# Mutating an antibody Fv against a SPOR domain-containing protein

The target is a SPOR domain-containing protein from Roseobacteraceae: MTPQKRIPLSLLGAATGLILASLATGAQAACYVEFKAKKDNPLQLFHEVVRIEGPCTQANARAQLQQRLARQGITLLKVMSVRDE

Starting Fv, with VH and VL each numbered sequentially: VH: DVQLQESGPSLVKPSQTLSLTCSVTGDSIESGEWSWIRKFPGNRLEYMGYVYDREFSNYNPSLKSRISITRDTSKNQYYLDLNSVTTEDTATYYCANFDNAYWGQGTLVTVSA VL: DIVLTQSPATLSVTPGNSVSLSCRASQSEDVLFHWYQQKSHESPRLLIKYTSVRESGIPSRFRGRGRGTRFRLSINSVETEDFGMYFCQQDNLHSTTFGGGTKLEIK

Backbone model:
Amino acid sequence: MTPQKRIPLSLLGAATGLILASLATGAQAACYVEFKAKKDNPLQLFHEVVRIEGPCTQANARAQLQQRLARQGITLLKVMSVRDE
Amino acid sequence: DVQLQESGPSLVKPSQTLSLTCSVTGDSIESGEWSWIRKFPGNRLEYMGYVYDREFSNYNPSLKSRISITRDTSKNQYYLDLNSVTTEDTATYYCANFDNAYWGQGTLVTVSA
Amino acid sequence: DIVLTQSPATLSVTPGNSVSLSCRASQSEDVLFHWYQQKSHESPRLLIKYTSVRESGIPSRFRGRGRGTRFRLSINSVETEDFGMYFCQQDNLHSTTFGGGTKLEIK
Repeated sequence: MTPQKRIPLSLLGAATGLILASLATGAQAACYVEFKAKKDNPLQLFHEVVRIEGPCTQANARAQLQQRLARQGITLLKVMSVRDE
Repeated sequence: DVQLQESGPSLVKPSQTLSLTCSVTGDSIESGEWSWIRKFPGNRLEYMGYVYDREFSNYNPSLKSRISITRDTSKNQYYLDLNSVTTEDTATYYCANFDNAYWGQGTLVTVSA
Repeated sequence: DIVLTQSPATLSVTPGNSVSLSCRASQSEDVLFHWYQQKSHESPRLLIKYTSVRESGIPSRFRGRGRGTRFRLSINSVETEDFGMYFCQQDNLHSTTFGGGTKLEIK
């Protein structure tokens, strides 16, 4: 597996537990977050879109994703964008 | 094999919108980071931005007020629109996908009255 | 944004000799680093990804290394097909930028 091809997190997330479950929030609007992250040893790079709960802001997205990814040994590098849908 | 091909005008007048198409064959653009890069006279490369899954996009801040990158997955094409061009936008424009090291052949666009 | 400074701007070499091209980043943390070759009238070609990993099909005479803010591309025993432009690229995942390039030319 070569790091020059960005590996879809959906292919690796299931094996590594990186499937960030979209929780039914009961709200009609959903907040989607585009982010980039890495995991070392071996180096793996992630570029994904996931759903988060609560305010659709950079700060909330970063806080939630850092916590969720850290449990899997994955470092959040940047929240690229957030979008209410 | 995967091919990316730029198409569009080779000459654009100042203040107009530069519009280019990247046609992709051999792979689907429905996923991944589909980018535009330009090379100025003098060999300086500038990353312009990308369109991504679910139509997310990100742009070089220096272009943010003028640039739009979009896609049409049914045609397997993605597009560059650069508004309000000046002669300083004269460059060779490339479409690219860095994840798989795909590059188009490039198309020279001259901005001239 | 991270600024990439490539040096020298032009490097003249006789085929058979070895060269080293430099790229310095203005910041060091979380920089993903790549090298491209662009010959006249061609598109850029990825040579080295992630500092030191050769892309498939790239000859072993091309080697990348780097640490911190300092990155180098070595070409051992330059061949005539190696002449052209070389660009470094960084992706700090905030932005993607390219160096100004090094022209490798026949001496």

All structures and binding outcomes here are computed, and none has been measured in an experiment.

## Trial 1

Problem: What happens when VH D99E, VL N92Y and VL H94T are introduced together?

Solution: Predicted binding is improved, and this variant becomes the parent. In CDR-L3, VL N92 has no stable contact, whereas the tyrosine packs against target K36 and L77 and hydrogen-bonds to the backbone of A37 and F46. This may outweigh the loss of VH 99's salt bridge to target R6 and VL 94's fading contact with target K78, though no mutation is tested alone.

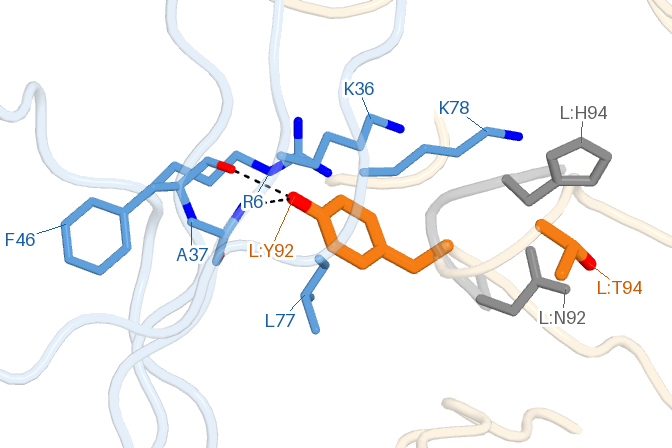
VL N92Y and H94T near target K36, A37, F46, L77 and K78, with old side chains gray, new ones orange and target residues blue. Only one of the repeated predictions is pictured each time, with dashes for its possible hydrogen bonds; some don't hold up in repeat predictions, and the text doesn't count them.

## Trial 2

Problem: How does VL D91L, in CDR-L3, affect the parent?

Solution: Computed binding goes down, so the parent stays. Neither side chain holds a target contact, which suggests an indirect effect. The pose shifts, separating VH R54 from target V49 and VL L93 from target L77.

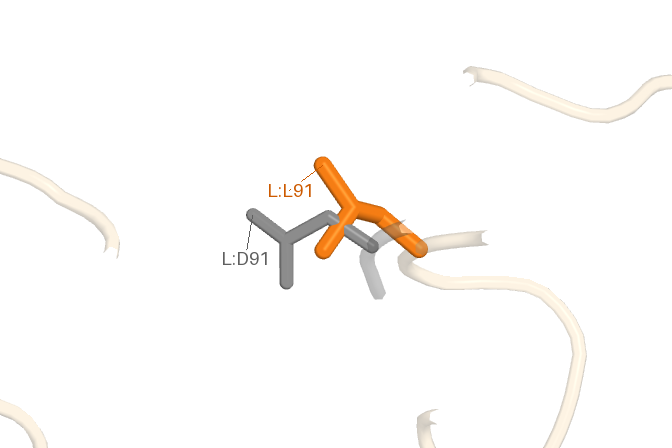
VL D91L, with no target residue close enough to draw.

## Trial 3

Problem: What comes of pairing VH Y52L with VL Y50W?

Solution: The pair is predicted to be beneficial and is carried forward. In CDR-H2, leucine keeps the tyrosine's packing on target E34, H47 and V49, giving up a hydrogen bond to the H47 backbone. In CDR-L2, tryptophan extends the contact from target P3 to Q4 and L43. Its broader ring plausibly helps, but either mutation could be responsible.

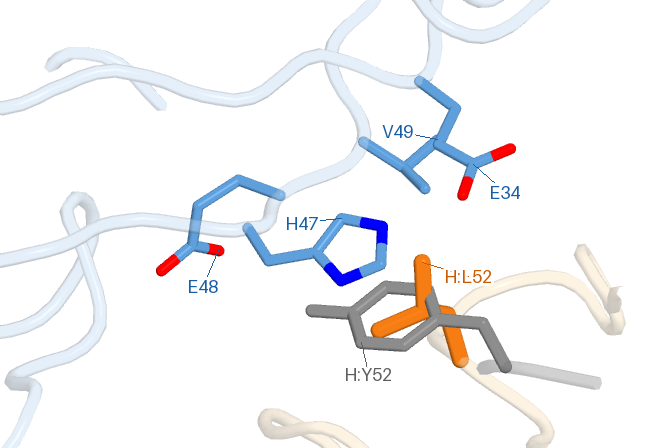
VH Y52L beside target E34, H47, E48 and V49.

## Trial 4

Problem: What is the effect of VL Y92Q?

Solution: It is predicted to impair binding and is dropped. In this parent, VL Y92 packs on target L45 and L77, and its backbone hydrogen-bonds to target K36. Glutamine keeps none of this, and the pose shifts. A flexible polar side chain probably covers the two leucines less well than a ring.

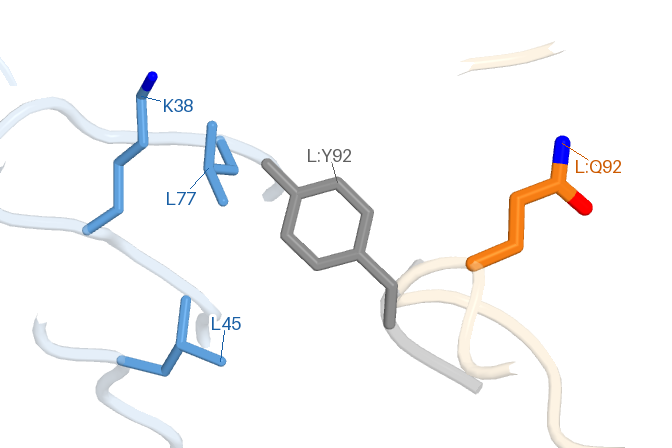
VL Y92Q near target K38, L45 and L77.

## Trial 5

Problem: How do VH R54Y, VH E99Y and VL W50Y fare together?

Solution: Predicted binding is reduced, and the parent is kept. VH Y54 adds packing on target V49 but loses the salt bridge to E85. VH Y99 trades a salt bridge with target R6, present in this parent, for packing on L45, F46 and H47. VL Y50 retains only target L43, and the pose shifts. The new packing apparently cannot make up for these losses.

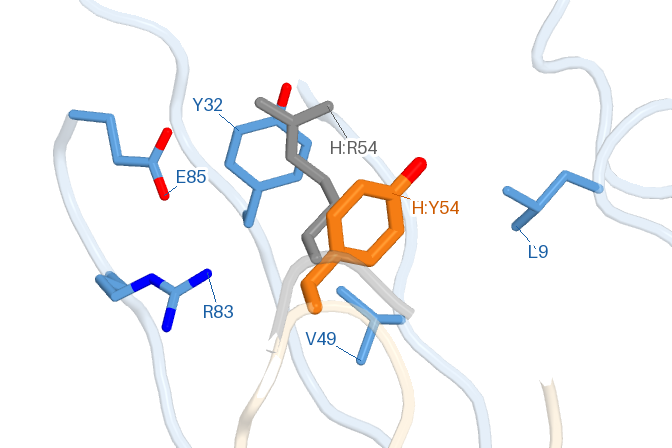
VH R54Y near target Y32, V49, R83 and E85.

## Trial 6

Problem: What does VL Y92P do?

Solution: Proline is computed to be unfavorable, so the tyrosine stays. The backbone hydrogen bond to target K36 survives, but packing on L45 and L77 disappears. Together with the glutamine result, this suggests that the tyrosine side chain itself contributes.

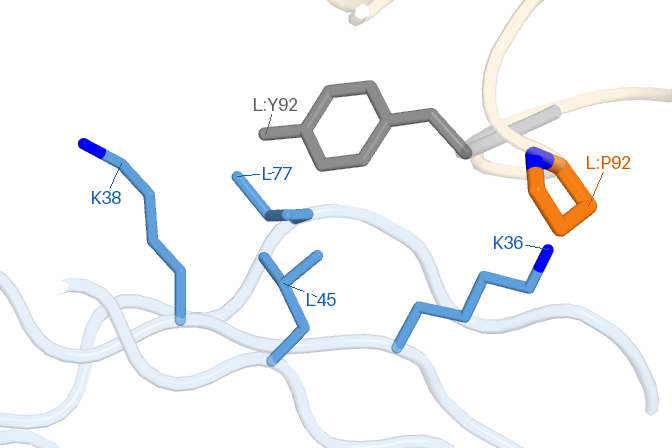
VL Y92P near target K36, K38, L45 and L77.

## Trial 7

Problem: What follows from combining VH S31Y and VH R54E?

Solution: Computed binding goes down sharply, and both are discarded. The variant cannot be placed reliably, so only the old contacts offer clues. VH R54 pairs with target E85, which a glutamate would be expected to repel. Tyrosine might also crowd target P8, where VH S31 packs in CDR-H1.

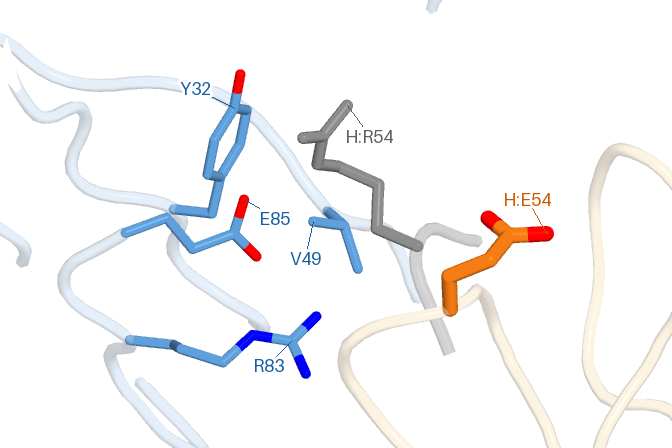
VH R54E laid onto the parent's pose, near target Y32, V49, R83 and E85.

## Trial 8

Problem: How does the Fv respond to VH F56D?

Solution: This mutation is predicted to be strongly deleterious and is rejected. No trustworthy pose emerges. In the parent, this CDR-H2 phenylalanine lies across target Y32, E34, V49 and R83. Aspartate probably covers too little of that strand surface, and would bring a negative charge near target E34.

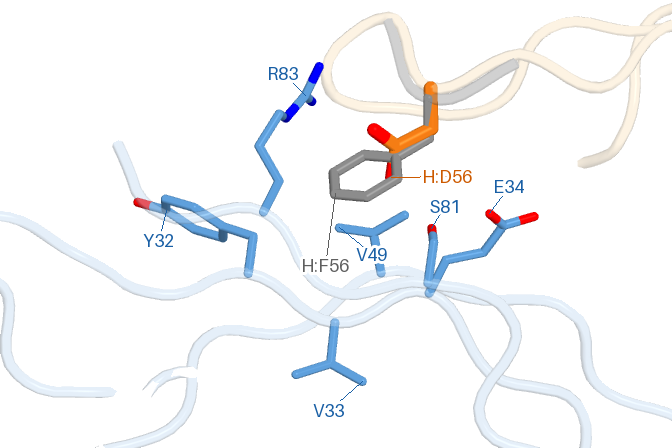
VH F56D laid onto the parent's pose, near target Y32, E34, V49 and R83.

## Trial 9

Problem: What is the joint effect of VH L52I, E99R and Y102D?

Solution: Together they are predicted to impair binding, leaving the parent in place. VH I52 keeps the leucine's packing partners. In CDR-H3, R99 loses the salt bridge to target R6, which it may now repel, and D102 gives up a marginal contact with target K5. The pose shifts, costing VL contacts with target P3 and L45. The charge reversal is a plausible but untested cause.

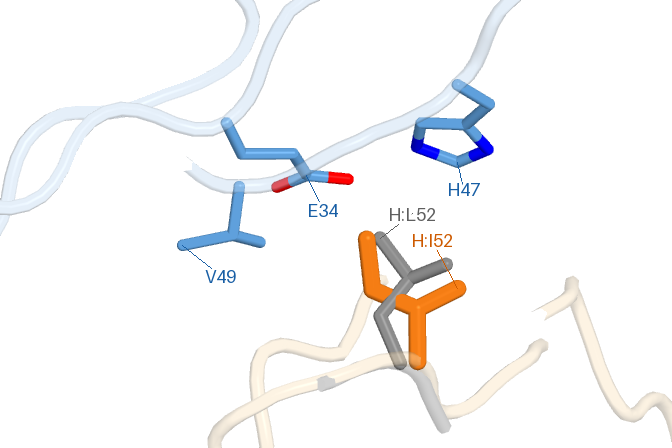
VH L52I against target E34, H47 and V49.

## Trial 10

Problem: What happens with VH E33S, in CDR-H1?

Solution: Computed binding goes up, making this the new parent. Serine hydrogen-bonds to target H47, as glutamate does, and also packs against it. The pose shifts: VH D27 gains a salt bridge to target R6, and the VH S28 backbone hydrogen-bonds to it, while VL contacts with target P3 are lost. The shorter polar side chain seems to let the loop settle closer.

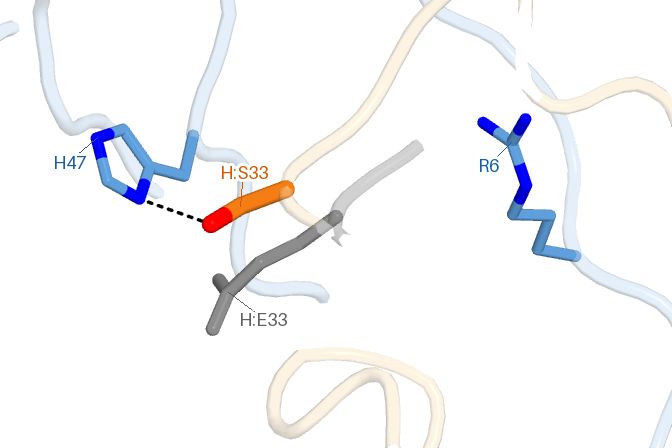
VH E33S with target R6 and H47.

## Trial 11

Problem: What do VH Y50F, VH F56M and VL D91W do in combination?

Solution: Predicted binding is greatly reduced, and none is kept. The Fv adopts a different pose. VH F50 lacks the hydroxyl that bonds to target E34, and VH M56 leaves the Y32 patch for target L43 and L45. VL W91 packs on target E48, whereas the aspartate in this parent forms a salt bridge with K36. Several anchors vanish at once, so their shares are unclear.

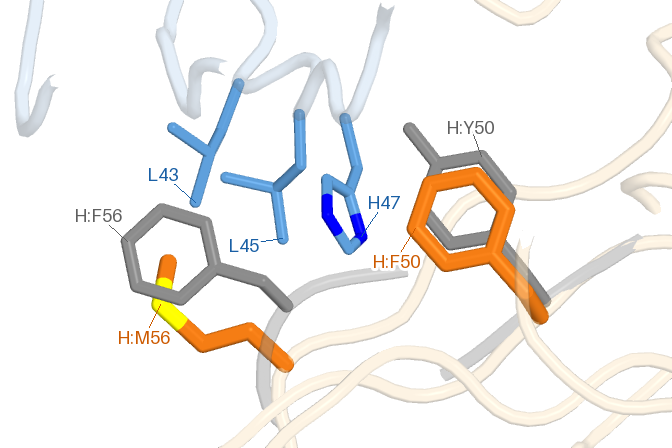
VH F56M and Y50F near target L43, L45 and H47, with the parent laid onto the new pose.

## Trial 12

Problem: How does VL D91L behave in the current parent?

Solution: It is computed to be highly unfavorable and is dropped again. Leucine cannot replace the salt bridge to target K36, finds no lasting contact, and leaves the Fv in a different pose. The lost bridge may explain the larger penalty here, but trial 2 suggests that aspartate also matters indirectly.

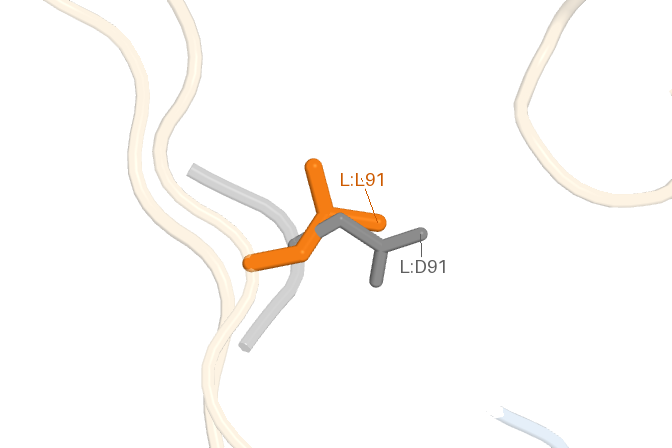
VL D91L with the parent laid onto the new pose and no target residue close enough to draw.

## Trial 13

Problem: What is the result of VH S33G?

Solution: Computed binding falls steeply, so serine remains. Glycine loses both the hydrogen bond and the packing with target H47. The pose shifts, and VH D27 and S28 let go of target R6. Smallness alone seems insufficient, and the serine hydroxyl probably helps position the loop.

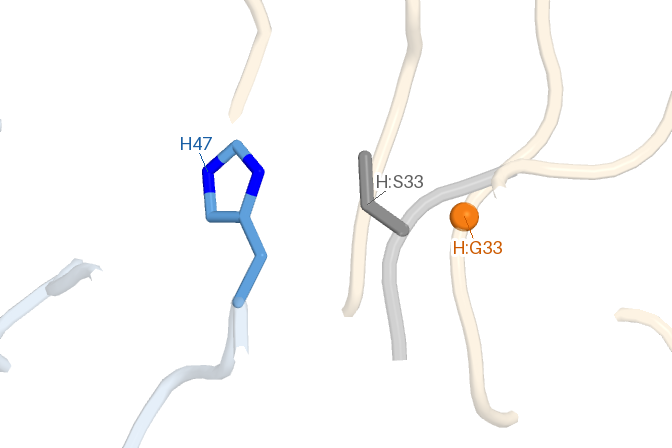
VH S33G beside target H47.

## Trial 14

Problem: How does the pair VH D53N and VH R54Y perform?

Solution: Predicted binding is essentially unchanged, and the parent is retained. Either residue at VH 53 only grazes target V49. VH Y54 keeps the contacts with target Y32 and R83, and exchanges the E85 salt bridge for packing on V49. VL D91 swaps its salt bridge with target K36 for a backbone hydrogen bond. Gains and losses appear to cancel.

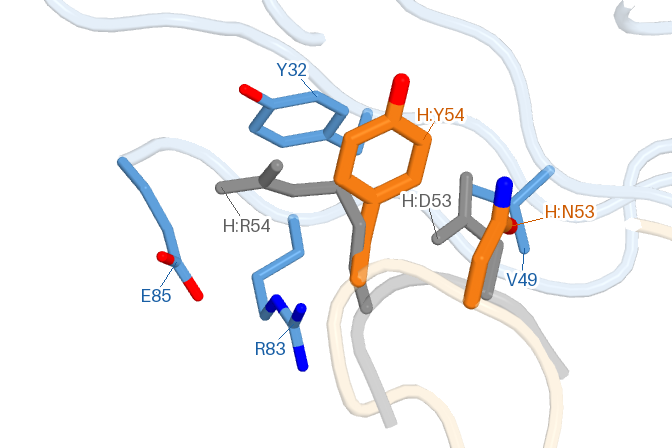
VH R54Y and D53N near target Y32, V49, R83 and E85.

## Trial 15

Problem: What does VH R54Y do alone?

Solution: It is predicted to be deleterious and is not adopted. Tyrosine again gains target V49 and loses E85, while VH Y102 stops packing on target R6. The salt bridge seems worth more than the added packing. VH D53N may offset this cost in trial 14, though its contacts do not show how.

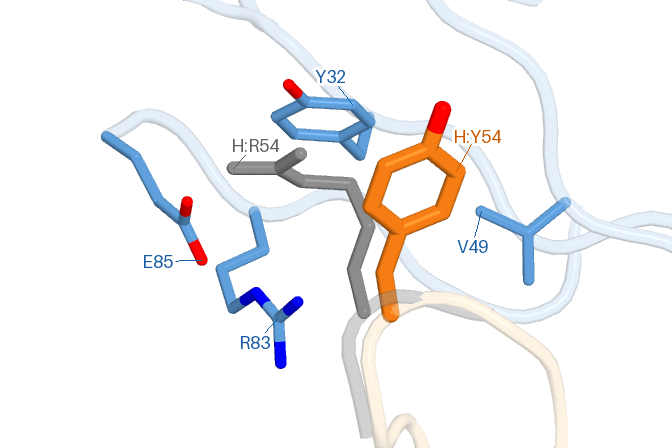
VH R54Y near target Y32, V49, R83 and E85.

## Trial 16

Problem: What happens when VH G32R, VH F56N and VL D91F are combined?

Solution: The set is predicted to impair binding severely and is discarded. No reliable pose is found. The VH G32 backbone hydrogen-bonds to target E48, where arginine may not fit. The other mutations remove the ring on target Y32 and V49 and the charge that pairs with K36, both at positions already sensitive to single changes.

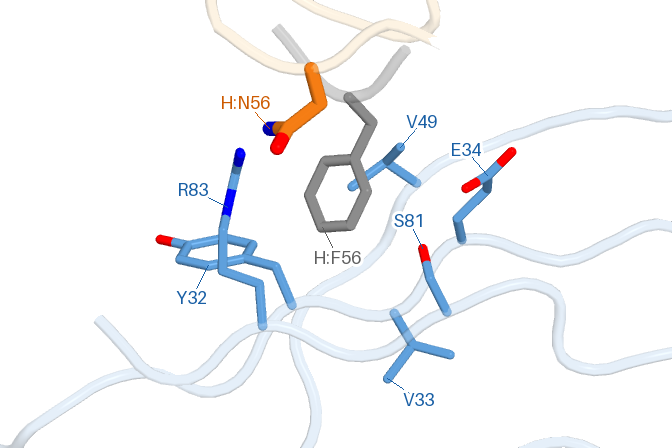
VH F56N laid onto the parent's pose, near target Y32, E34, V49 and R83.

## Trial 17

Problem: How do VH Y50L and VH R54Y act together?

Solution: Predicted binding is much reduced, so the parent stands. VH L50 still packs on target H47 but loses all contact with E34, and VH Y54 again lacks the E85 salt bridge. VH D27 and S28 also release target R6. Since R54Y alone costs less, Y50L probably adds to the damage.

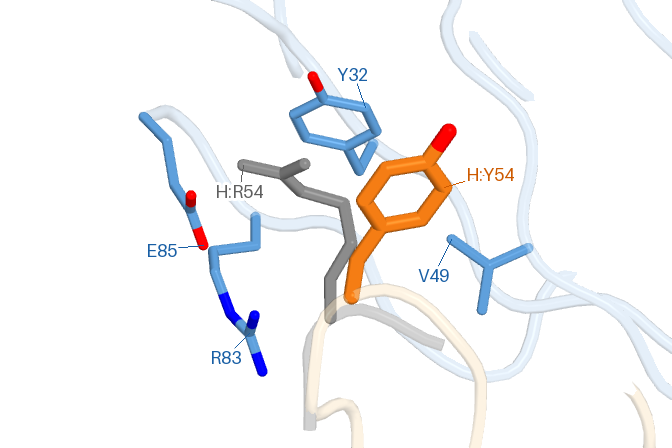
VH R54Y near target Y32, V49, R83 and E85.

## Trial 18

Problem: What is the outcome of VH L52R, VL L32S and VL Y92L?

Solution: The trio is computed to be strongly unfavorable and is rejected. VH R52 adds hydrogen bonds to target H47 but loses packing on E48. VL S32 only brushes target L45, and VL L92 gains packing on target L77. These local changes explain little. The likelier cause is a shift in pose that pulls VH D27, S28 and S31 away from target R6.

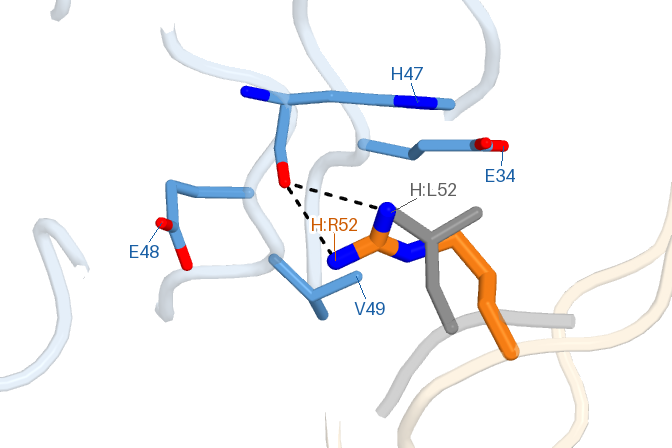
VH L52R beside target E34, H47, E48 and V49.

## What the target wants from a binder

The best design comes from trial 10 and carries VH E33S, Y52L and D99E with VL Y50W, N92Y and H94T. Its predicted binding is far better than that of the starting Fv, and its interface is modelled with confidence.

Final sequence: VH: DVQLQESGPSLVKPSQTLSLTCSVTGDSIESGSWSWIRKFPGNRLEYMGYVLDREFSNYNPSLKSRISITRDTSKNQYYLDLNSVTTEDTATYYCANFENAYWGQGTLVTVSA VL: DIVLTQSPATLSVTPGNSVSLSCRASQSEDVLFHWYQQKSHESPRLLIKWTSVRESGIPSRFRGRGRGTRFRLSINSVETEDFGMYFCQQDYLTSTTFGGGTKLEIK

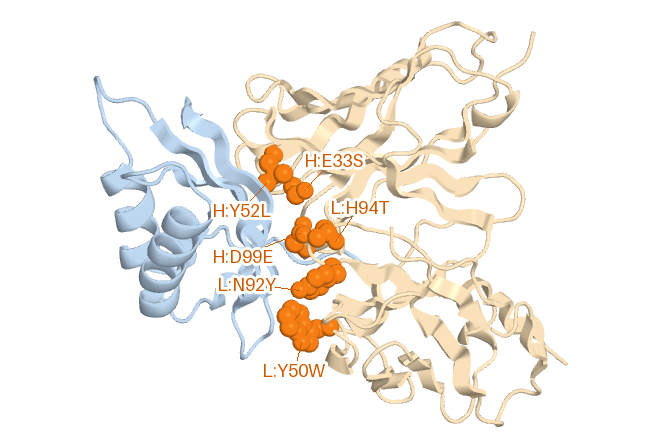
The final complex, with the target pale blue, the binder pale orange and side chains that differ from the start as orange spheres.

On the target strands bearing Y32, E34, H47 and V49, the predictions favor an aromatic ring at VH 56, tyrosine at VH 50 to hydrogen-bond with E34, and a small hydroxyl side chain at VH 33 for H47. Leucine at VH 52 packs here too. Tryptophan at VL 50 covers target K38, L43, L45 and L77, although these last two mutations are only assessed together. Tyrosine is preferred to glutamine or proline at VL 92, but makes little contact in the final pose.

The predictions also favor complementary charges: arginine at VH 54 for target E85, aspartate at VL 91 for target K36, and a CDR-H1 that holds target R6 through D27, S28 and S31. They disfavor replacing the VH 54 or VL 91 charge with a hydrophobic side chain, putting a small polar residue at VH 56, trimming VH 33 to glycine, and making combinations that pull CDR-H1 off target R6.